Substitutions in an antibody Fv against a bacterial heavy metal transport/detoxification protein

The target was a bacterial heavy metal transport/detoxification protein, with this sequence: MKFKVKNVNCINCVNLIKNSLQDEYGPIDIDLENKILNVNLQEEQLENFKNEIQDLGFEIVERI

The starting antibody Fv, numbered sequentially along each chain, was: VH: EVQLVQSGRGLVRPGGSLRLSCAASGFTSSSVQESWVRQGPGMGLEWVSTIMIYPNLIYYVDSVKGRFTISRDNSKDTLFLHMTSLRAEDTAVYYCAKLYIDFPRNTYSYSWGQGTLVTVSS VL: DIVMTQSPSTLSASVGDRVTITCRASQSISRKLAWYQQKPGKAPKLLMYKASTLQTGVPSRFSGSGSGTEFTLTISSLQTDDFATYYCQKWQYRGQTFGPGTKVEIK

Co-folded model of the target and the binder:
Amino acid sequence: MKFKVKNVNCINCVNLIKNSLQDEYGPIDIDLENKILNVNLQEEQLENFKNEIQDLGFEIVERI
Amino acid sequence: EVQLVQSGRGLVRPGGSLRLSCAASGFTSSSVQESWVRQGPGMGLEWVSTIMIYPNLIYYVDSVKGRFTISRDNSKDTLFLHMTSLRAEDTAVYYCAKLYIDFPRNTYSYSWGQGTLVTVSS
Amino acid sequence: DIVMTQSPSTLSASVGDRVTITCRASQSISRKLAWYQQKPGKAPKLLMYKASTLQTGVPSRFSGSGSGTEFTLTISSLQTDDFATYYCQKWQYRGQTFGPGTKVEIK
Repeated sequence: MKFKVKNVNCINCVNLIKNSLQDEYGPIDIDLENKILNVNLQEEQLENFKNEIQDLGFEIVERI
Repeated sequence: EVQLVQSGRGLVRPGGSLRLSCAASGFTSSSVQESWVRQGPGMGLEWVSTIMIYPNLIYYVDSVKGRFTISRDNSKDTLFLHMTSLRAEDTAVYYCAKLYIDFPRNTYSYSWGQGTLVTVSS
Repeated sequence: DIVMTQSPSTLSASVGDRVTITCRASQSISRKLAWYQQKPGKAPKLLMYKASTLQTGVPSRFSGSGSGTEFTLTISSLQTDDFATYYCQKWQYRGQTFGPGTKVEIK
């Protein structure tokens, strides 16, 4: 799944997301220039993933 | 490795104001999160406020919103808690804590200050 | 708002005993859980984070397990230095909510 993300403004933001969430959700790819996050989620994981992104201070704006 | 040194104890009357400080010493990488945690007499730990460095957000526990302000002086790596409209229930030892992450190793380090006693009484 | 609970609130044990402390979150926090040790008059000390990763310098007799809503701290062979109160804490940004604590008393 691909998402547009908000508040992801630097490499430390990217590293924080990866360090916090990859153990549970698998590899996370973030295009910092375009603010696009790619992760291999199942549909039942989507709401939890969005909540965990929000808990880190970031936001999923929309699914692409 | 990182040592946090806090300001000395404070005694204030109800309605008064006080500013706590917490300075890092020694070699430090940048922290990712800085927090205040308090402990009332004979009580457990209560989170008070956090400043997130990335993405630079501030949060408070509801009981202190509008009365307490967390801030940093980045040039001195110093965390502050400005407290106003103090009440008796704010009497506690206030600890600062700073979270450090070694991103390449995915390891976390959480440093705590020695605590500052704040007493709010007549 | 996530509520953290701990059990037991107090336990008594002898040197050499295995002790287990349980922490429960009202909603899943994945593995975002830390354990702290606090001795009277001292700041809390981080023992482990991400539920089971030991902080540098923490003795290997301490271990942690769990994910989601239920977590345990185990001390495999209690030492006199382990007399303390133990807190769990969720690591979420709006609220780093602590459990109420478990006091470990050594007989």

Every structure and outcome here was predicted by a model, so experiments might show something different.

The first mutant changed VH Phe103 to Leu, VH Tyr108 to Glu and VL Lys50 to Phe, and ranked far lower than the start. VH Phe103 had lain against target Asn12, Asn15, Leu16 and Asn19, with VH Tyr108 nearby, while VL Lys50 had hydrogen-bonded to the Asn19 backbone. The mutant could not be placed reliably, so its contacts were unknown. The starting design remained the incumbent, the best so far and the basis of the next mutant.

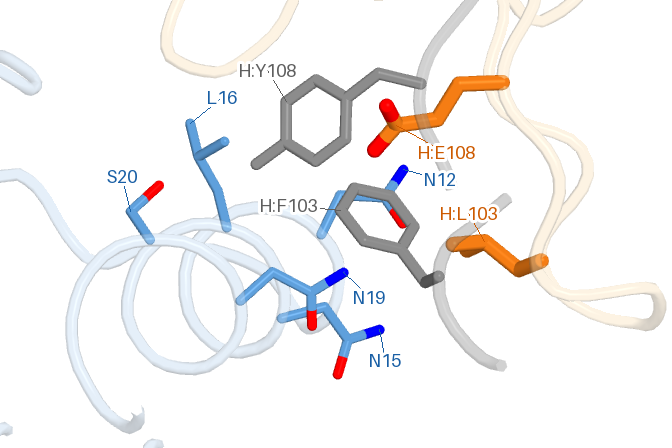
VH Phe103 to Leu and Tyr108 to Glu are overlaid on the earlier pose near target Asn12, Leu16 and Asn19, with old side chains gray, new ones orange and target residues blue. The close-ups each come from a single predicted structure, whose polar contacts are dashed; a bond that most other predictions lack is treated as absent in the text.

With VL Ser30 to Ala, Lys50 to Glu and Tyr93 to Leu, predicted binding was weaker. VL Leu93 still reached target Leu56 and added Asp55, but neither VL Ala30 nor Glu50 held a contact. Losing the lysine's hydrogen bond to target Asn19 may have contributed.

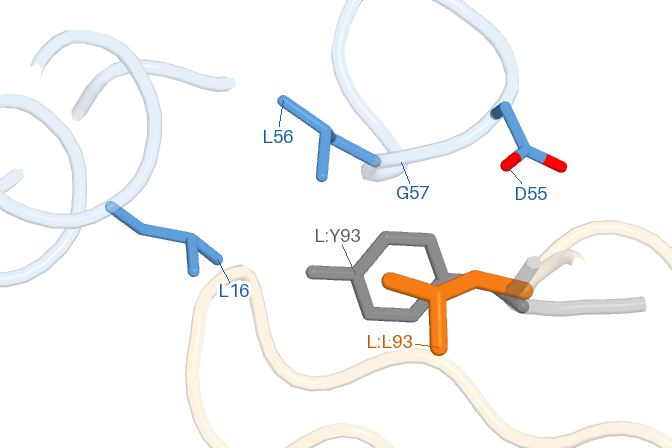
VL Tyr93 to Leu is shown with target Leu16, Asp55, Leu56 and Gly57.

VH Pro55 to Val together with VL Gln92 to Lys came out ahead in the prediction and was carried forward. The valine stayed against target Gly57 and Phe58 but left Asn7. The lysine touched target Asp55 without the glutamine's hydrogen bond. Neither change obviously explained the gain, which may have come from VH Val32 and Tyr54 newly meeting the hydrophobic target Leu16.

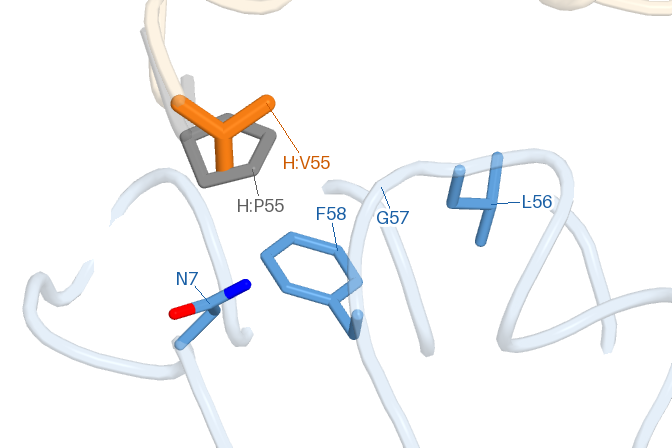
VH Pro55 to Val is shown beside target Asn7, Gly57 and Phe58.

Next came VH Val55 to Ile, Ile101 to Phe and Phe103 to Glu, which ranked far worse. In the incumbent, VH Val55 met target Gly57 and Phe58, VH Ile101 grazed Leu16 and Asn19, and VH Phe103 covered that same helix. A carboxylate would plausibly be a poor neighbor for target Leu16, but no reliable complex emerged to confirm this.

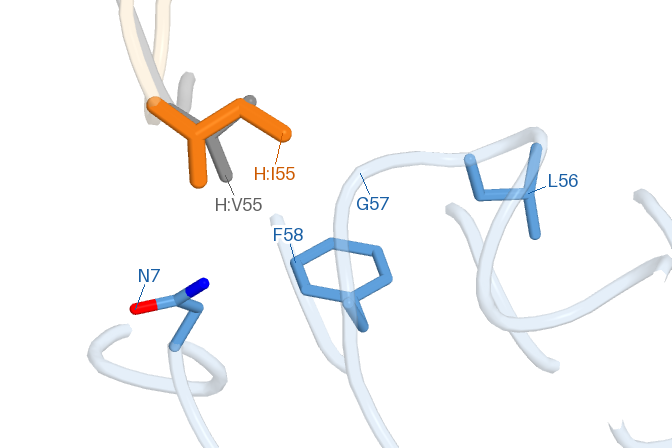
VH Val55 to Ile appears with target Asn7, Gly57 and Phe58.

With VH Leu57 to Lys, VL Tyr93 to Phe and VL Gln96 to Ile, the modelled interaction got stronger, giving a new incumbent. The lysine, in CDR-H2, kept the contact with target Gly57 and added a hydrogen bond to its backbone. The phenylalanine, in CDR-L3, retained target Asp55 and Leu56 and also reached Leu16, a nonpolar neighbor suited to a ring without a hydroxyl. Either could have helped, while VL Ile96 made no lasting target contact.

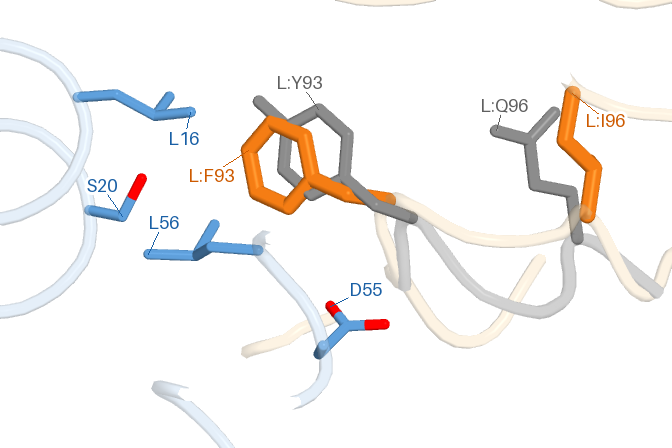
VL Tyr93 to Phe and Gln96 to Ile are shown with target Leu16, Asp55 and Leu56.

Changing VH Lys57 to Tyr, VL Lys32 to Glu and VL Phe93 to Leu made predicted binding much weaker. VL Lys32, in CDR-L1, had formed salt bridges with target Glu24 and Glu52; glutamate instead put a like charge beside Glu52, probably repelling it. The pose shifted, the tyrosine lacked the hydrogen bond to target Gly57, and the leucine only brushed Asp55.

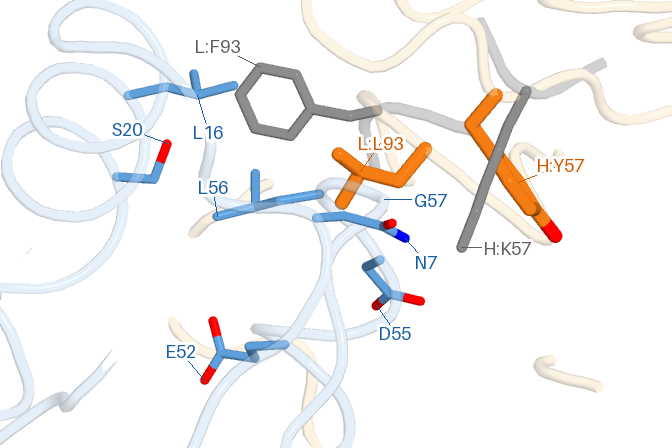
VL Phe93 to Leu and VH Lys57 to Tyr appear with target Leu16, Asp55, Leu56 and Gly57.

A mutant with VL Ser30 to His and Phe93 to Asn ranked lower. The histidine hydrogen-bonded to target Glu24 and Asn48, where serine had only skimmed Glu24. The asparagine kept its backbone hydrogen bond to target Asp55 but lost Leu16 and Leu56. New polar contacts apparently could not replace the ring's hydrophobic ones.

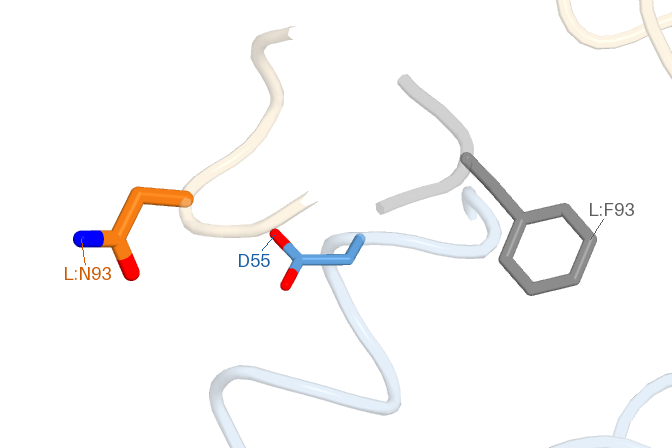
VL Phe93 to Asn is shown beside target Asp55, with the old binder overlaid on the new pose.

VH Lys57 to Asp, VH Ile101 to Leu and VL Arg94 to Lys together came out behind in the prediction. The aspartate lost target Gly57, while the new lysine preserved the contacts with Asp55 and bonded to the Gln54 backbone. VH Leu101 settled against target Leu16 and Asn19, but VH Phe103 withdrew from both, suggesting a trade within CDR-H3 more than a gain.

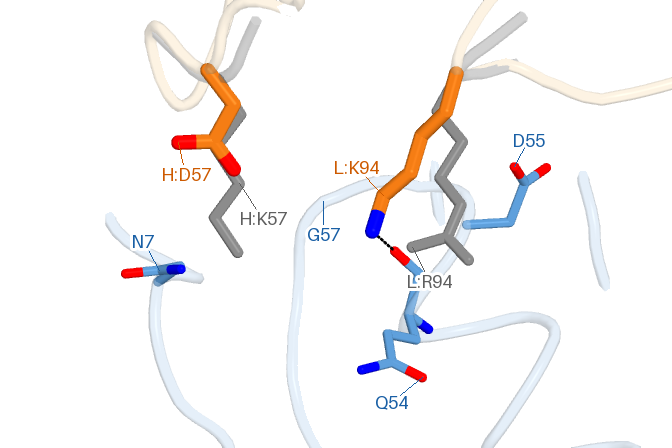
VL Arg94 to Lys and VH Lys57 to Asp appear with target Gln54, Asp55 and Gly57.

After VH Tyr54 to Val, VL Ser30 to Gly and VL Phe93 to Leu, the modelled interaction got much weaker. The contacts explained little of so large a drop. The valine still met target Asn12, Cys13 and Leu16, the leucine still met Leu16 and Leu56, and VL position 30 remained marginal. Smaller side chains may have filled the space less well, and hydrogen bonds to target Gly57 and Asn19 disappeared elsewhere.

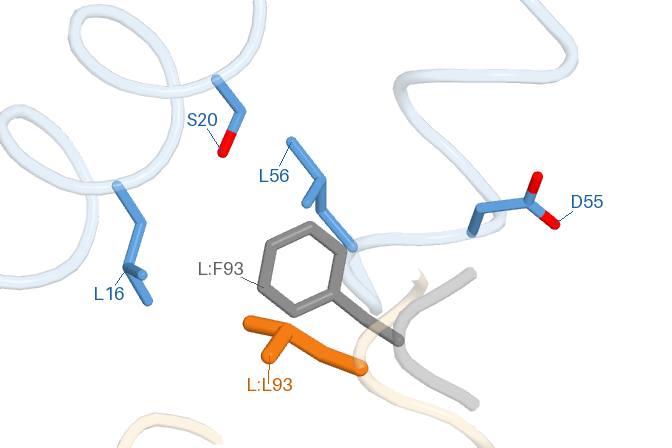
VL Phe93 to Leu is drawn with target Leu16, Ser20, Asp55 and Leu56.

The combination of VH Val32 to Ile, VL Lys32 to Tyr and VL Arg94 to Gln ranked far worse. The tyrosine replaced the salt bridges to target Glu24 and Glu52 with hydrogen bonds, the glutamine exchanged a bond to Asp55 for one to the Gln54 backbone, and the isoleucine hardly reached Leu16. Removing positive charge beside these acidic residues was a plausible cost.

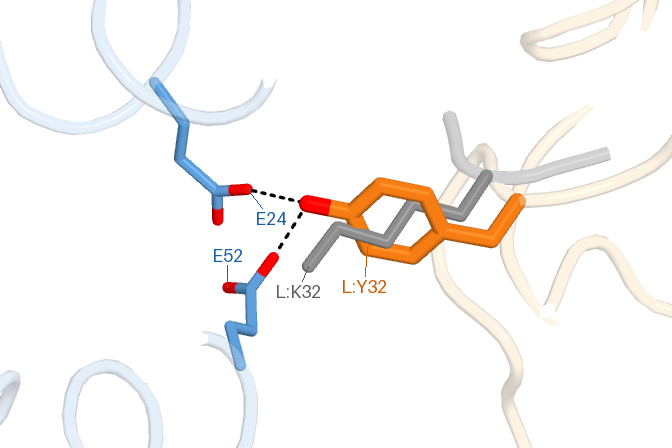
VL Lys32 to Tyr is shown with target Glu24 and Glu52.

For VH Val55 to Gln, VL Lys50 to Arg and VL Arg94 to Tyr, predicted binding was weaker. The glutamine and tyrosine hydrogen-bonded to the target backbone at Leu56 and Gln54, respectively. However, the incumbent's salt bridge from VL Lys50 to target Asp23 vanished, as did the bond from VH Lys57 to target Gly57. Arginine thus kept the lysine's charge without keeping its partner.

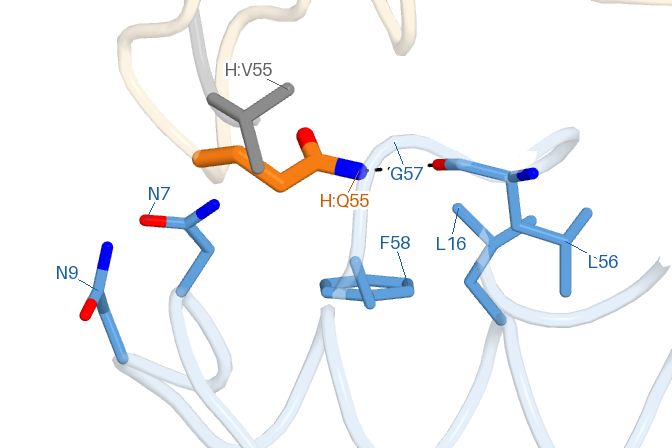
VH Val55 to Gln appears near target Leu56, Gly57 and Phe58.

The substitutions VH Val32 to Leu and Ile101 to Leu ranked far lower. Position 101 remained at the fringe of target Leu16 and Asn19, while position 32, in CDR-H1, loosened its contact with Leu16. VH Tyr54 moved from target Asn12 and Cys13 toward Leu56 and Phe58. A similar shift had accompanied VH Ile32, suggesting that extra bulk there disturbed the neighboring loop.

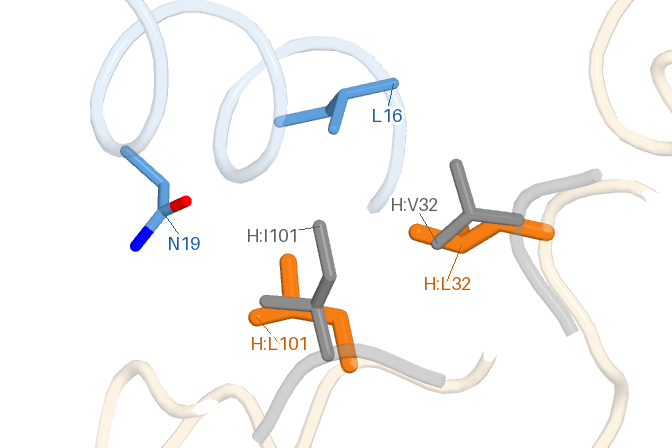
VH Ile101 to Leu and Val32 to Leu are shown with target Leu16 and Asn19.

VH Phe103 to Leu, VH Tyr108 to Gly and VL Phe93 to His came out far behind in the prediction. Both VH positions lost their hold on the target helix around Asn19, and the histidine kept target Asp55 but neither Leu16 nor Leu56. The pose shifted, perhaps because both chains had given up hydrophobic anchors.

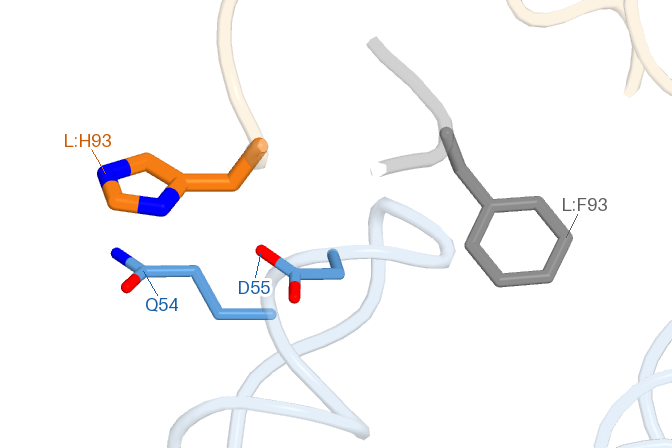
VL Phe93 to His appears with target Gln54 and Asp55, with the old binder overlaid on the new pose.

VH Ile58 to Thr, VH Tyr59 to Ser and VL Gly95 to Ile ranked higher, and this mutant became the incumbent. Neither VH position held the target before or after, and the isoleucine only grazed target Asp55. Nearby, VL Lys92 regained contact with Asp55 and VL Arg94 bonded to the target's Gln54 backbone. The benefit may have been indirect, through the shape of CDR-L3.

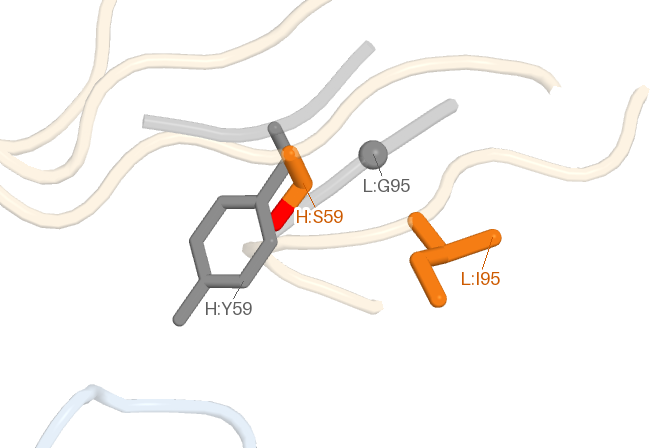
VL Gly95 to Ile and VH Tyr59 to Ser are shown, with no target residue close enough to draw.

With VH Phe103 to Thr, VL Phe93 to Trp and VL Arg94 to Leu, predicted binding was much weaker. Tryptophan preserved the old ring's contacts, while leucine lost the bond to target Gln54. Threonine reached only target Asn15, giving up Asn12, Leu16 and Asn19, which seemed the likeliest cause.

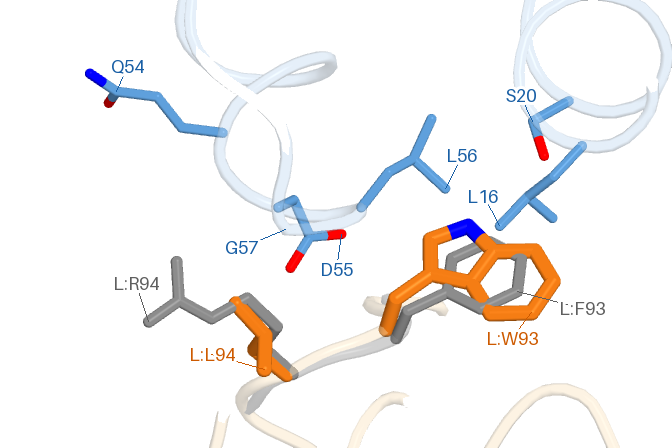
VL Phe93 to Trp and Arg94 to Leu appear with target Leu16, Gln54, Asp55 and Leu56.

Pairing VH Tyr54 to Asp with VL Lys32 to Arg greatly weakened the modelled interaction. The arginine maintained the salt bridges to target Glu24 and Glu52, so suspicion fell on the aspartate. The tyrosine had spanned target Cys10, Asn12, Cys13 and Leu16, whereas its short, charged replacement met only Cys10.

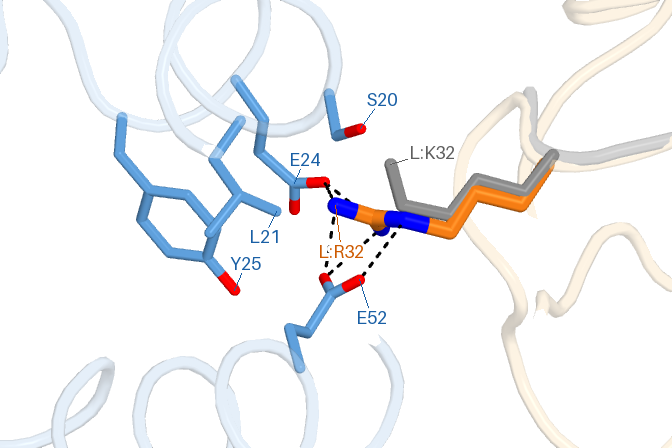
VL Lys32 to Arg is shown near target Glu24, Tyr25 and Glu52.

A mutant carrying VH Phe103 to Asn, VH Tyr108 to Lys and VL Lys92 to Asn ranked far worse. The asparagines hydrogen-bonded to target Asn19 and Asp55, respectively, and VH position 108 stayed peripheral. Those bonds apparently did not offset the missing ring, or the contacts lost from VH Val32 and Met52 to target Leu16 and Leu56.

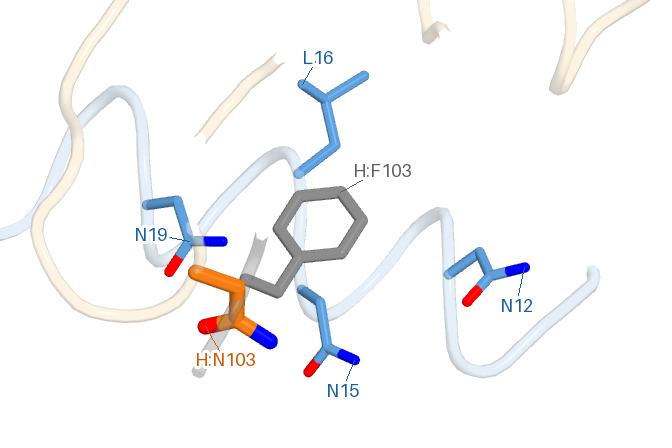
VH Phe103 to Asn is drawn with target Asn12, Asn15, Leu16 and Asn19.

The best design overall carried VH Val55, Lys57, Thr58 and Ser59 with VL Lys92, Phe93, Ile95 and Ile96. It ranked far higher than the start, with a confidently predicted interface. Its sequence was: VH: EVQLVQSGRGLVRPGGSLRLSCAASGFTSSSVQESWVRQGPGMGLEWVSTIMIYVNKTSYVDSVKGRFTISRDNSKDTLFLHMTSLRAEDTAVYYCAKLYIDFPRNTYSYSWGQGTLVTVSS VL: DIVMTQSPSTLSASVGDRVTITCRASQSISRKLAWYQQKPGKAPKLLMYKASTLQTGVPSRFSGSGSGTEFTLTISSLQTDDFATYYCQKWKFRIITFGPGTKVEIK

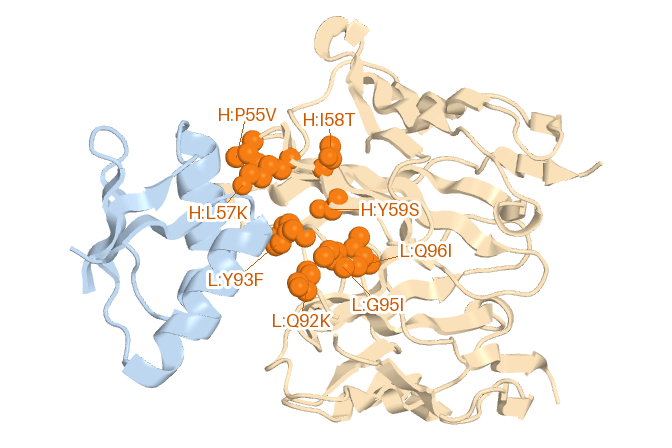
The whole final complex is shown with the target pale blue, the binder pale orange and side chains that differ from the start as orange spheres.

Because substitutions always came in groups, the preference at any single position remained an inference. The predictions favored hydrophobic cover over target Leu16 and Leu56 and their surroundings, supplied by the rings of VH Tyr54, VH Phe103 and VL Phe93, with support from VH Val32 and Met52. They also favored positive charge facing the target's acidic residues: VL Lys32 at Glu24 and Glu52, VL Lys50 at Asp23, and VL Lys92 and Arg94 near Asp55. At the target's Gly57 and Phe58 loop, they favored a compact VH Val55 and a hydrogen bond donor in VH Lys57.

The changes to avoid, by these predictions, were smaller or more polar replacements for the rings, extra bulk at VH position 32, and acidic or neutral residues in place of the salt-bridging lysines. Added hydrogen bonds did not rescue mutants that gave up those rings or salt bridges.